Side-chain substitutions in an antibody against a cytochrome b5 domain protein

The target is a fungal cytochrome b5 heme-binding domain-containing protein: MSSNTQVYSTKEVETHTTEQSAWVIIEGNVYDVTDFLEDHPGGKEILLSNCGKDSTELFQEYHTKKILAKTAEPMKIGVIAADSKI

The starting antibody Fv, numbered sequentially along each chain, is: VH: QVQLVQSGAEVKKPGASVKVSCKASGYTSTNYSINWVRQATGQGLEWMGWIYMGKDFTGYAQKFQGRVTMTRNTSISTAYMELSSLRSEDTAVYYCAREAPLFFSPILDYWGQGTTVTVSS VL: QSVLTQPPSVSAAPGQKVTISCSGSSSKLEKYGVSWYQQLPGTAPKLLIYDNDERPSGIPDRFSGSKSGTSATLGITGLQTGDEADYYCGTVESPSRGLIVFGGGTKLTVL

This is the structural model for those sequences.
């Protein structure tokens, strides 16, 4: 049991799509990238356009877990809820 | 299977404009940017700008600001670069390239075949 | 504004190793990744290396990259005549606006 792990719904993440609050889902993790927008090497508009949703597929095309561990981990705020009914 | 196919060679007079197209296939084009890079004969690569295919966002190199316009038609997955007020120094091969998304470095992973633009009197 | 400096040419014999440097502003190269592109004669550039040292699928491991401080390096071992090409580094010029800069390019001759 992890008391430090917050769980978010996709509906909540969908509301974080502005320069004031920007979140992205990658591999089941939720990242708050708000303070990274100005430093994003592909430009802030591209990063913003991928916020509020699951961008795992785009991220995995070129990035290893090395990039997630070094660059993204400090921005991680929690995880996405798993499917609850199967 | 990602492919970028550009329009054919152009011959223009000084003062004219040129519009080069770049048709994308094999991926969801609205998730990526298209960058434009030119290369004069015997010279290096010169980055011109980008357009995001998902929305009409652009960024232009300062040298081309005011002369270049990048546009898109998402229904046919096509990007366009228009360069106005042409002069002989604009004679070059013009490339489009897809920019891979997110996080660490600019990645121009797939390139079009190039479009030769010749500006002569 | 930013300049990425590459040697204009390098040469080596088949089977040998060569390195190509790329240097620039300390703040940009220290913070952001470098990509390397190969341009064979008469062709479009091709991505060789991204994020300093990552190889795309299909690029053989005799191509390598590294970055230290304000300098990035492309290494090519087991040189083949087919490696004769122009090589470019590229990185971010202005991150928030997505602006890119290339190095001036390096012509590799395989003698």

All structures and outcomes described here are computed predictions, and none comes from an experiment.

The first mutant changes H:Pro101 to Ile in CDR-H3 (H: marks the heavy chain, L: the light, and target residues have no prefix). The proline rests on Leu58, and its backbone hydrogen-bonds to His63. With isoleucine in place, the target is predicted to be engaged better than by the starting design. The new side chain touches both Ile46 and Leu58, and this wider hydrophobic contact may outweigh the lost hydrogen bond. This mutant becomes the reference, the design on which further substitutions are made and judged.

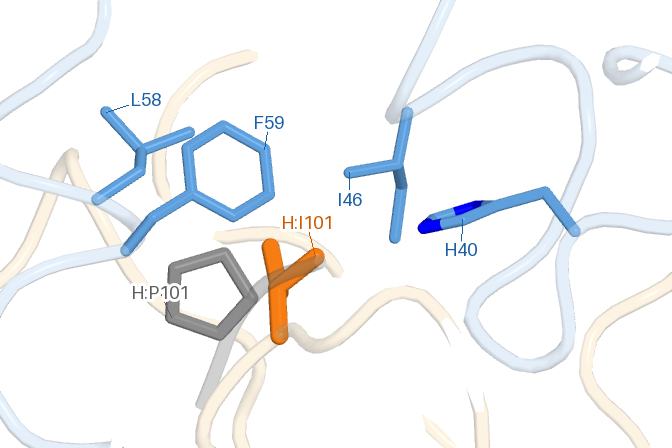
H:Pro101 (old, gray) to Ile (new, orange), with the target's His40, Ile46, Leu58 and Phe59 in blue. Throughout, dashed lines are the polar contacts of just the one model drawn; a bond that most other predictions lack is treated as absent in the text.

H:Ser33 to Asp alters a CDR-H1 residue that grazes Ile46. The substitution is predicted to be highly unfavorable for binding. No reliable pose emerges, though a charge beside nonpolar Ile46 is a plausible cause.

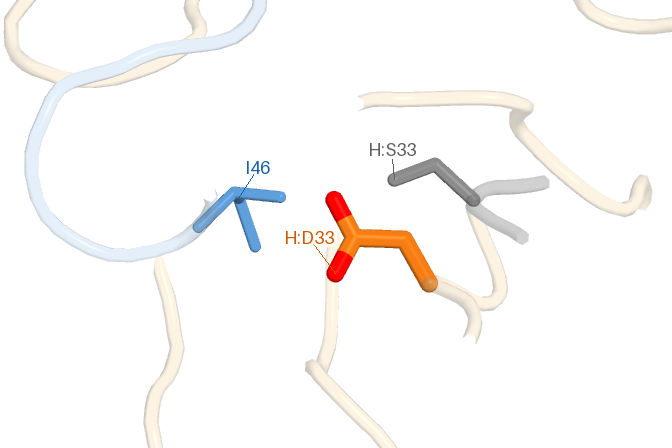
H:Ser33 to Asp, with Ile46.

H:Phe104 to Met replaces a CDR-H3 ring lying against Ile67 and Thr71. The modelled complex stays about as strong as before, and the reference is kept. Methionine meets Tyr62 and Ile67, suggesting that this contact needs no aromatic ring.

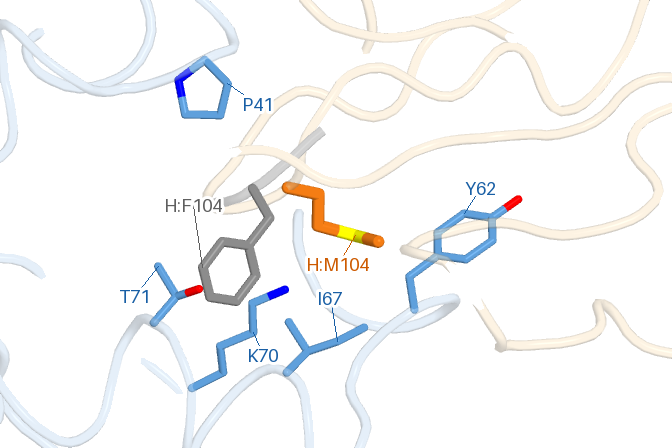
H:Phe104 to Met, with Tyr62, Ile67 and Thr71.

H:Lys55 to Tyr, in CDR-H2, is paired with L:Gly98 to Phe, in CDR-L3. The lysine contacts Ser49, while the glycine skims Pro41, Gly42 and Gly43. The predicted outcome is a large loss of affinity. The phenyl ring may crowd the target loop, but there is no dependable pose, and neither substitution can be blamed alone.

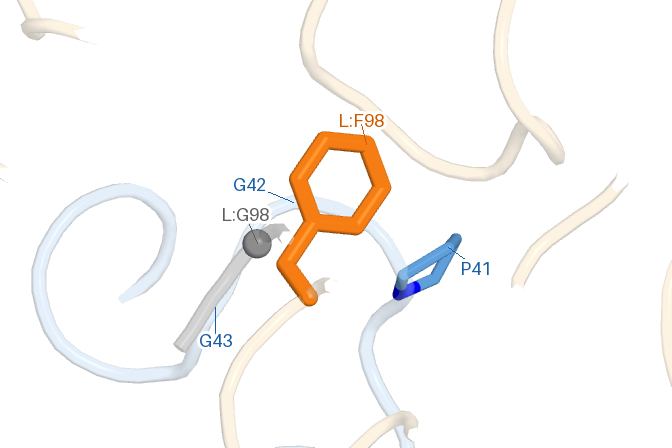
L:Gly98 to Phe, with Pro41, Gly42 and Gly43.

H:Phe103 to Ser comes with L:Pro95 to Tyr. The CDR-H3 phenylalanine sits among Ile26, Phe36, Thr71 and Ala72, and the CDR-L3 proline shares a backbone hydrogen bond with Gly43. This mutant's predicted affinity sinks below that of the reference. Tyrosine reaches Glu38, but serine only brushes His40, Pro41 and His63. An emptied hydrophobic pocket and the missing backbone bond could both contribute.

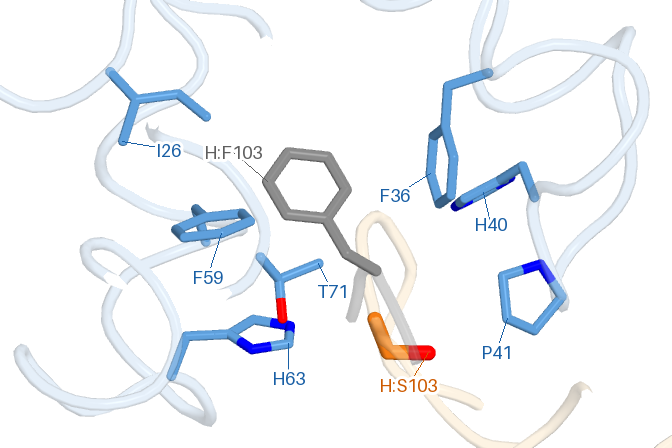
H:Phe103 to Ser, with Ile26, Phe36, Phe59 and Thr71.

L:Pro95 to Ala changes only the residue bonded to Gly43. With alanine in place, the modelled target is engaged better than by the reference. Alanine keeps the backbone bond and adds contact with Asp39, perhaps because the loop settles more easily without proline's ring. This mutant becomes the reference.

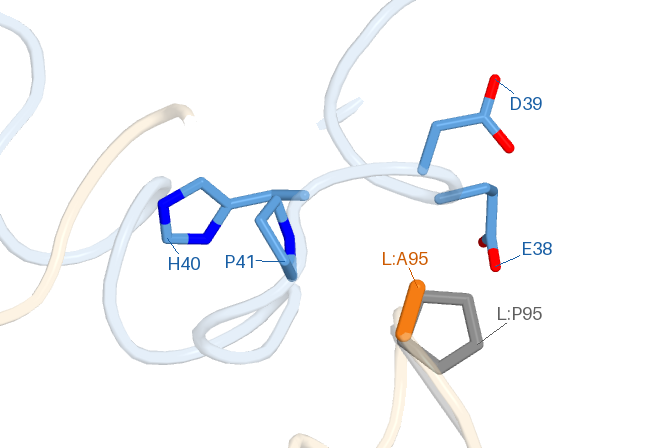
L:Pro95 to Ala, with Glu38, Asp39, His40 and Pro41.

H:Tyr32 to Lys accompanies H:Asp109 to Tyr. The CDR-H1 tyrosine has no persistent target contact, whereas the CDR-H3 aspartate lies against Tyr62 and hydrogen-bonds to it. The pair is computed to be very unfavorable for binding. Lysine finds no steady partner, the new tyrosine touches Tyr62 without the bond, and H:Leu102 leaves Leu47 and Leu58. Either substitution might disturb the seating of CDR-H3.

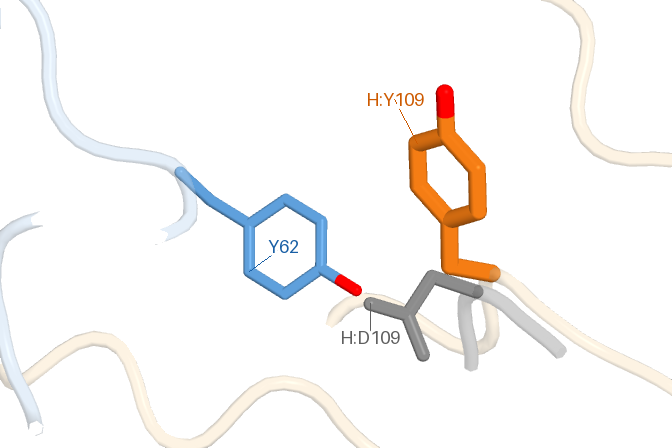
H:Asp109 to Tyr, with Tyr62.

H:Ile101 to Val and H:Phe104 to Val are made together. The isoleucine touches Ile46, and the phenylalanine touches Phe59, His63 and Ile67. Owing to the pair, the modelled complex strengthens. H:Val101 retains Ile46 and gains a backbone hydrogen bond to His40, H:Val104 retains His63 and Ile67, and H:Phe103 reaches Ala72. Smaller flanking residues may let the loop tip fit better, although their effects cannot be separated. Both enter the reference.

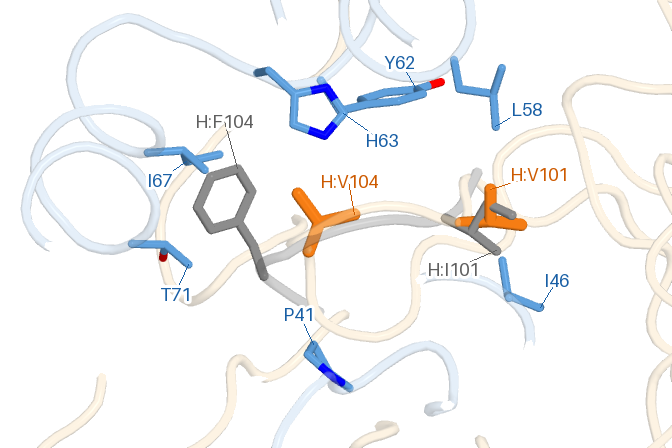
H:Ile101 to Val and H:Phe104 to Val, with Ile46, Leu58, His63 and Ile67.

L:Tyr50 to Thr shortens a framework residue that leans on Tyr62. The predicted outcome is essentially no change in affinity, so the reference stands. Threonine scarcely reaches Tyr62, and H:Asp109 loses its hydrogen bond to that residue, suggesting that neither interaction is essential.

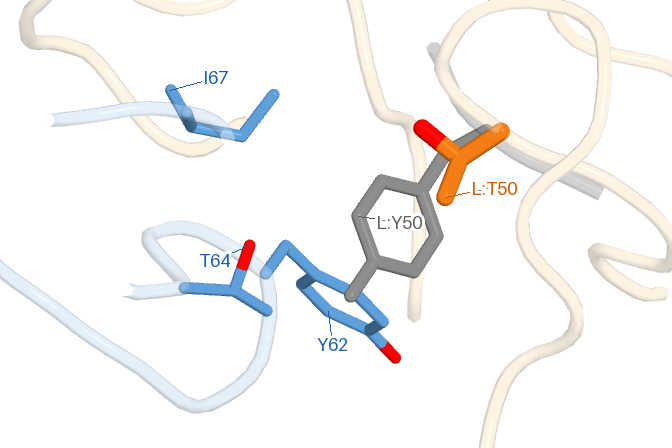
L:Tyr50 to Thr, with Tyr62, Thr64 and Ile67.

H:Asp109 to Val puts a nonpolar group in place of the carboxylate bonded to Tyr62. The mutant's affinity is expected to fall far below that of the reference. Valine still touches Tyr62, but elsewhere H:Phe57 loses contact with Ser49, L:Tyr32 its packing with Asp39, and L:Asp51 its contact with Ile67. Since the previous mutant tolerates losing the hydrogen bond, aspartate may matter more for shaping the base of CDR-H3.

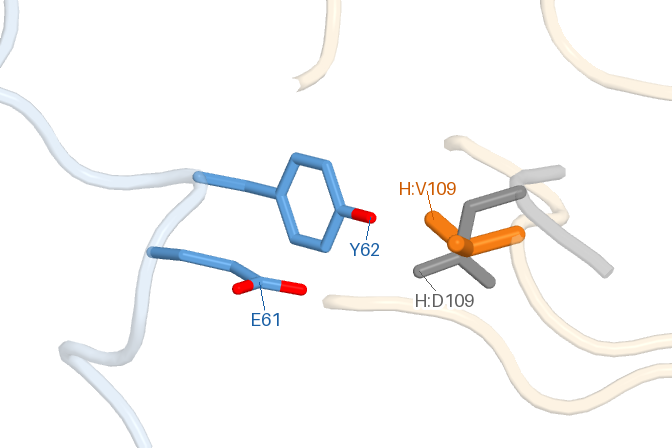
H:Asp109 to Val, with Glu61 and Tyr62.

H:Tyr32 to Phe removes the hydroxyl from a residue without steady target contact. With phenylalanine in place, predicted engagement is far worse than for the reference. The ring now meets Glu57 and Leu58, while H:Asn31 loses Leu58 and H:Val101 loses Ile46. Neighboring loops may shift, but the contacts do not explain so large an effect.

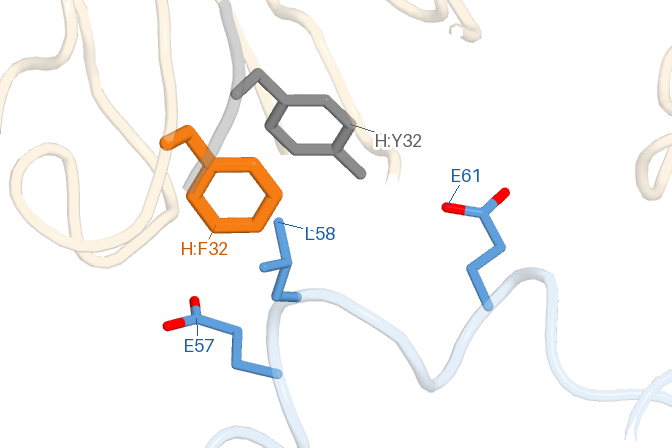
H:Tyr32 to Phe, with Glu57, Leu58 and Glu61.

H:Phe103 to Ile replaces a residue now surrounded by Val33, Phe36, Phe59 and Ala72, its backbone bonded to His40. The substitution is predicted to be unfavorable for binding. Isoleucine keeps the bond but trades those neighbors for Gly42, apparently lacking the reach to fill the pocket.

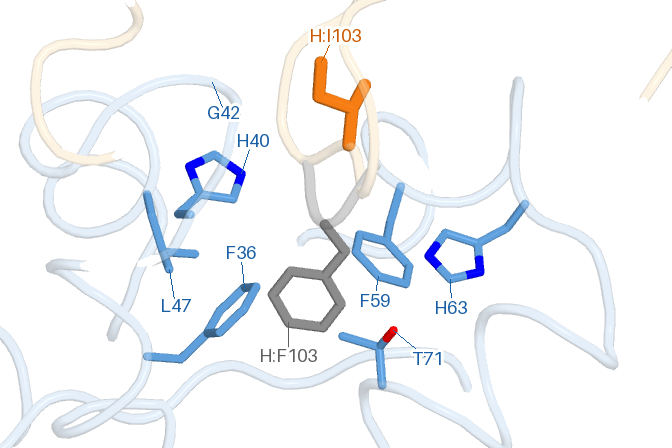
H:Phe103 to Ile, with Phe36, His40, Gly42 and Phe59.

H:Leu102 to Gly alters the adjacent residue, which contacts Leu47, Leu58 and Phe59 and bonds through its backbone to His63. Owing to this substitution, the modelled complex weakens greatly. Glycine merely grazes His40 and Pro41, and both its neighbors lose their backbone bonds to His40. Leucine probably buries nonpolar surface and steadies the loop as well.

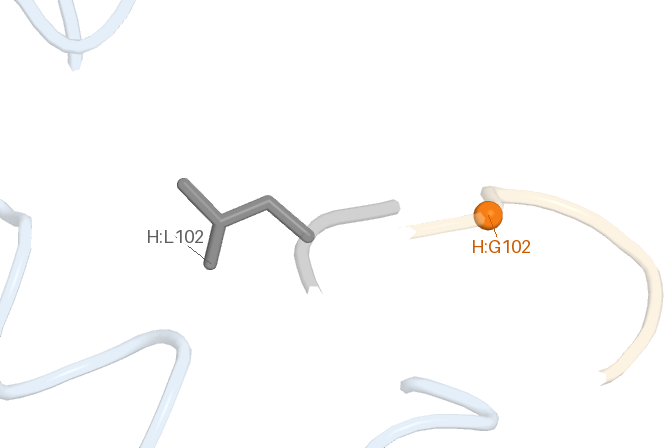
H:Leu102 to Gly, with the old binder laid onto the new pose and no target residue near enough to draw.

H:Tyr32 to Asn is combined with H:Val104 to Met. The tyrosine has no lasting target partner, and the valine touches His63 and Ile67. The predicted outcome is a loss of affinity. Both new residues repeat the contact pattern of the old ones, leaving the loss unexplained.

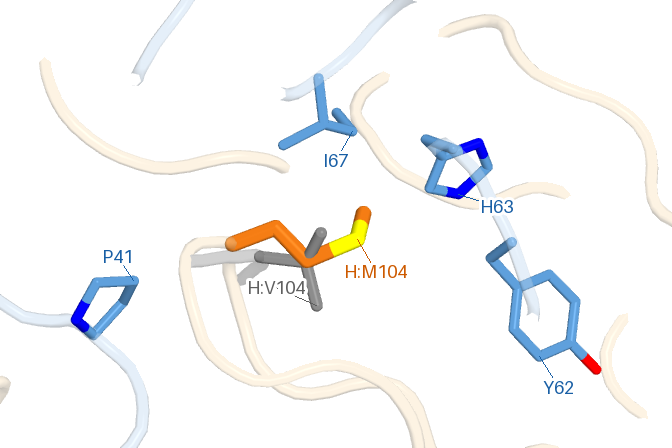
H:Val104 to Met, with Pro41, Tyr62, His63 and Ile67.

H:Ser105 to Lys, in CDR-H3, joins L:Gly98 to Asn. Both original residues lightly touch Pro41, and the glycine also skims Gly42 and Gly43. This mutant's computed affinity drops below that of the reference. Lysine adds no contact, asparagine presses on Gly42, and backbone bonds from H:Leu102 to His63 and L:Ser96 to Glu38 disappear. Added bulk at either position may displace the target loop.

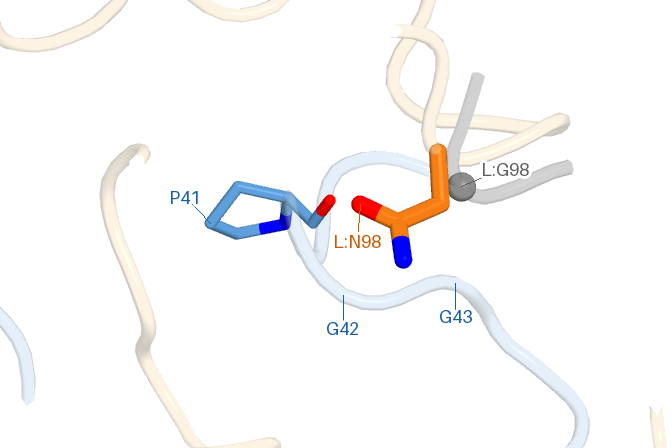
L:Gly98 to Asn, with Pro41, Gly42 and Gly43.

H:Ser105 to Tyr changes only the serine at the edge of Pro41. With tyrosine in place, the target is predicted to be engaged less well than by the reference. The ring lies against Pro41, but H:Val104 no longer rests on Ile67, nor L:Tyr32 on Asp39. A large residue here seems to compete with existing contacts.

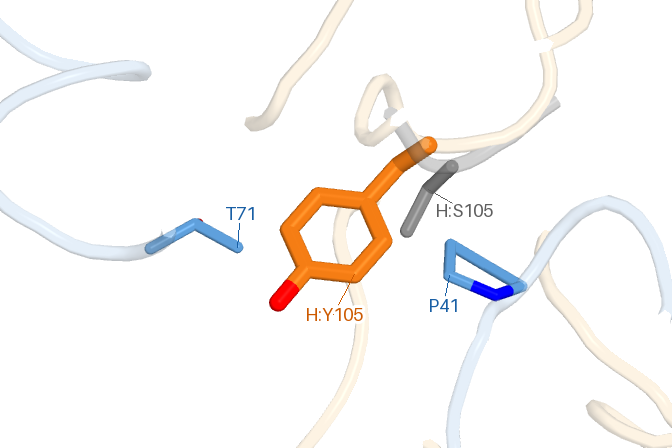
H:Ser105 to Tyr, with Pro41 and Thr71.

H:Val104 to Met is paired with L:Arg97 to Ser. The valine contacts His63 and Ile67, and the CDR-L3 arginine just reaches Gly43. The combination is computed to be unfavorable for binding. The contacts are unchanged and offer no explanation. Methionine is common to both mutants that replace H:Val104, but neither isolates it.

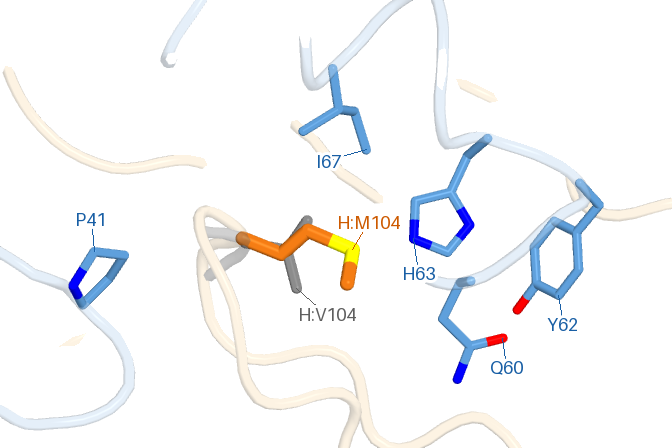
H:Val104 to Met, with Gln60, Tyr62, His63 and Ile67.

The best design overall carries H:Pro101 to Val, H:Phe104 to Val and L:Pro95 to Ala. It is predicted to bind far better than the starting antibody, with moderate confidence in the modelled interface.

Its sequence is: VH: QVQLVQSGAEVKKPGASVKVSCKASGYTSTNYSINWVRQATGQGLEWMGWIYMGKDFTGYAQKFQGRVTMTRNTSISTAYMELSSLRSEDTAVYYCAREAVLFVSPILDYWGQGTTVTVSS VL: QSVLTQPPSVSAAPGQKVTISCSGSSSKLEKYGVSWYQQLPGTAPKLLIYDNDERPSGIPDRFSGSKSGTSATLGITGLQTGDEADYYCGTVESASRGLIVFGGGTKLTVL

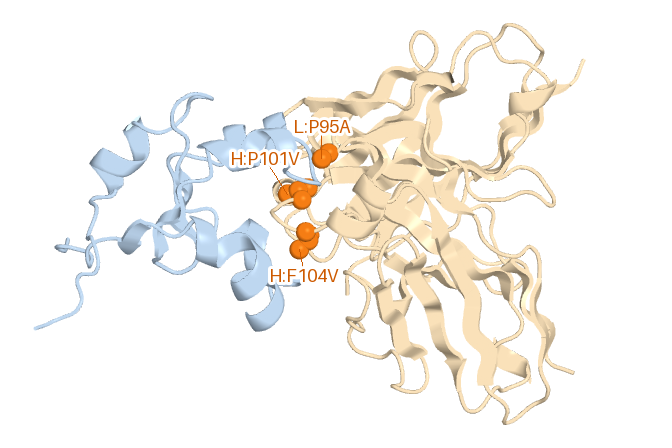
The whole final complex, with the target pale blue, the binder pale orange and the side chains that differ from the start as orange spheres.

The predictions favor a hydrophobic CDR-H3 tip, with H:Leu102 against Leu47, Leu58 and Phe59, and the ring of H:Phe103 among Val33, Phe36, Phe59 and Ala72. Compact nonpolar residues, H:Val101 and H:Val104, flank this tip, and the loop's backbone bonds to His40 and His63. In CDR-L3, L:Ala95 and L:Ser96 pair with the target backbone between Glu38 and Lys44. Acidic CDR-L2 residues form salt bridges with Lys66 and Lys70, although no mutant tests them.

The predictions also favor keeping H:Tyr32 and H:Asp109, which appear to matter more than their direct contacts suggest. They argue against shrinking H:Leu102 or H:Phe103, placing an acid at H:Ser33 beside Ile46, and adding bulk near Pro41 at H:Ser105 or, on the weaker evidence of paired substitutions, at L:Gly98.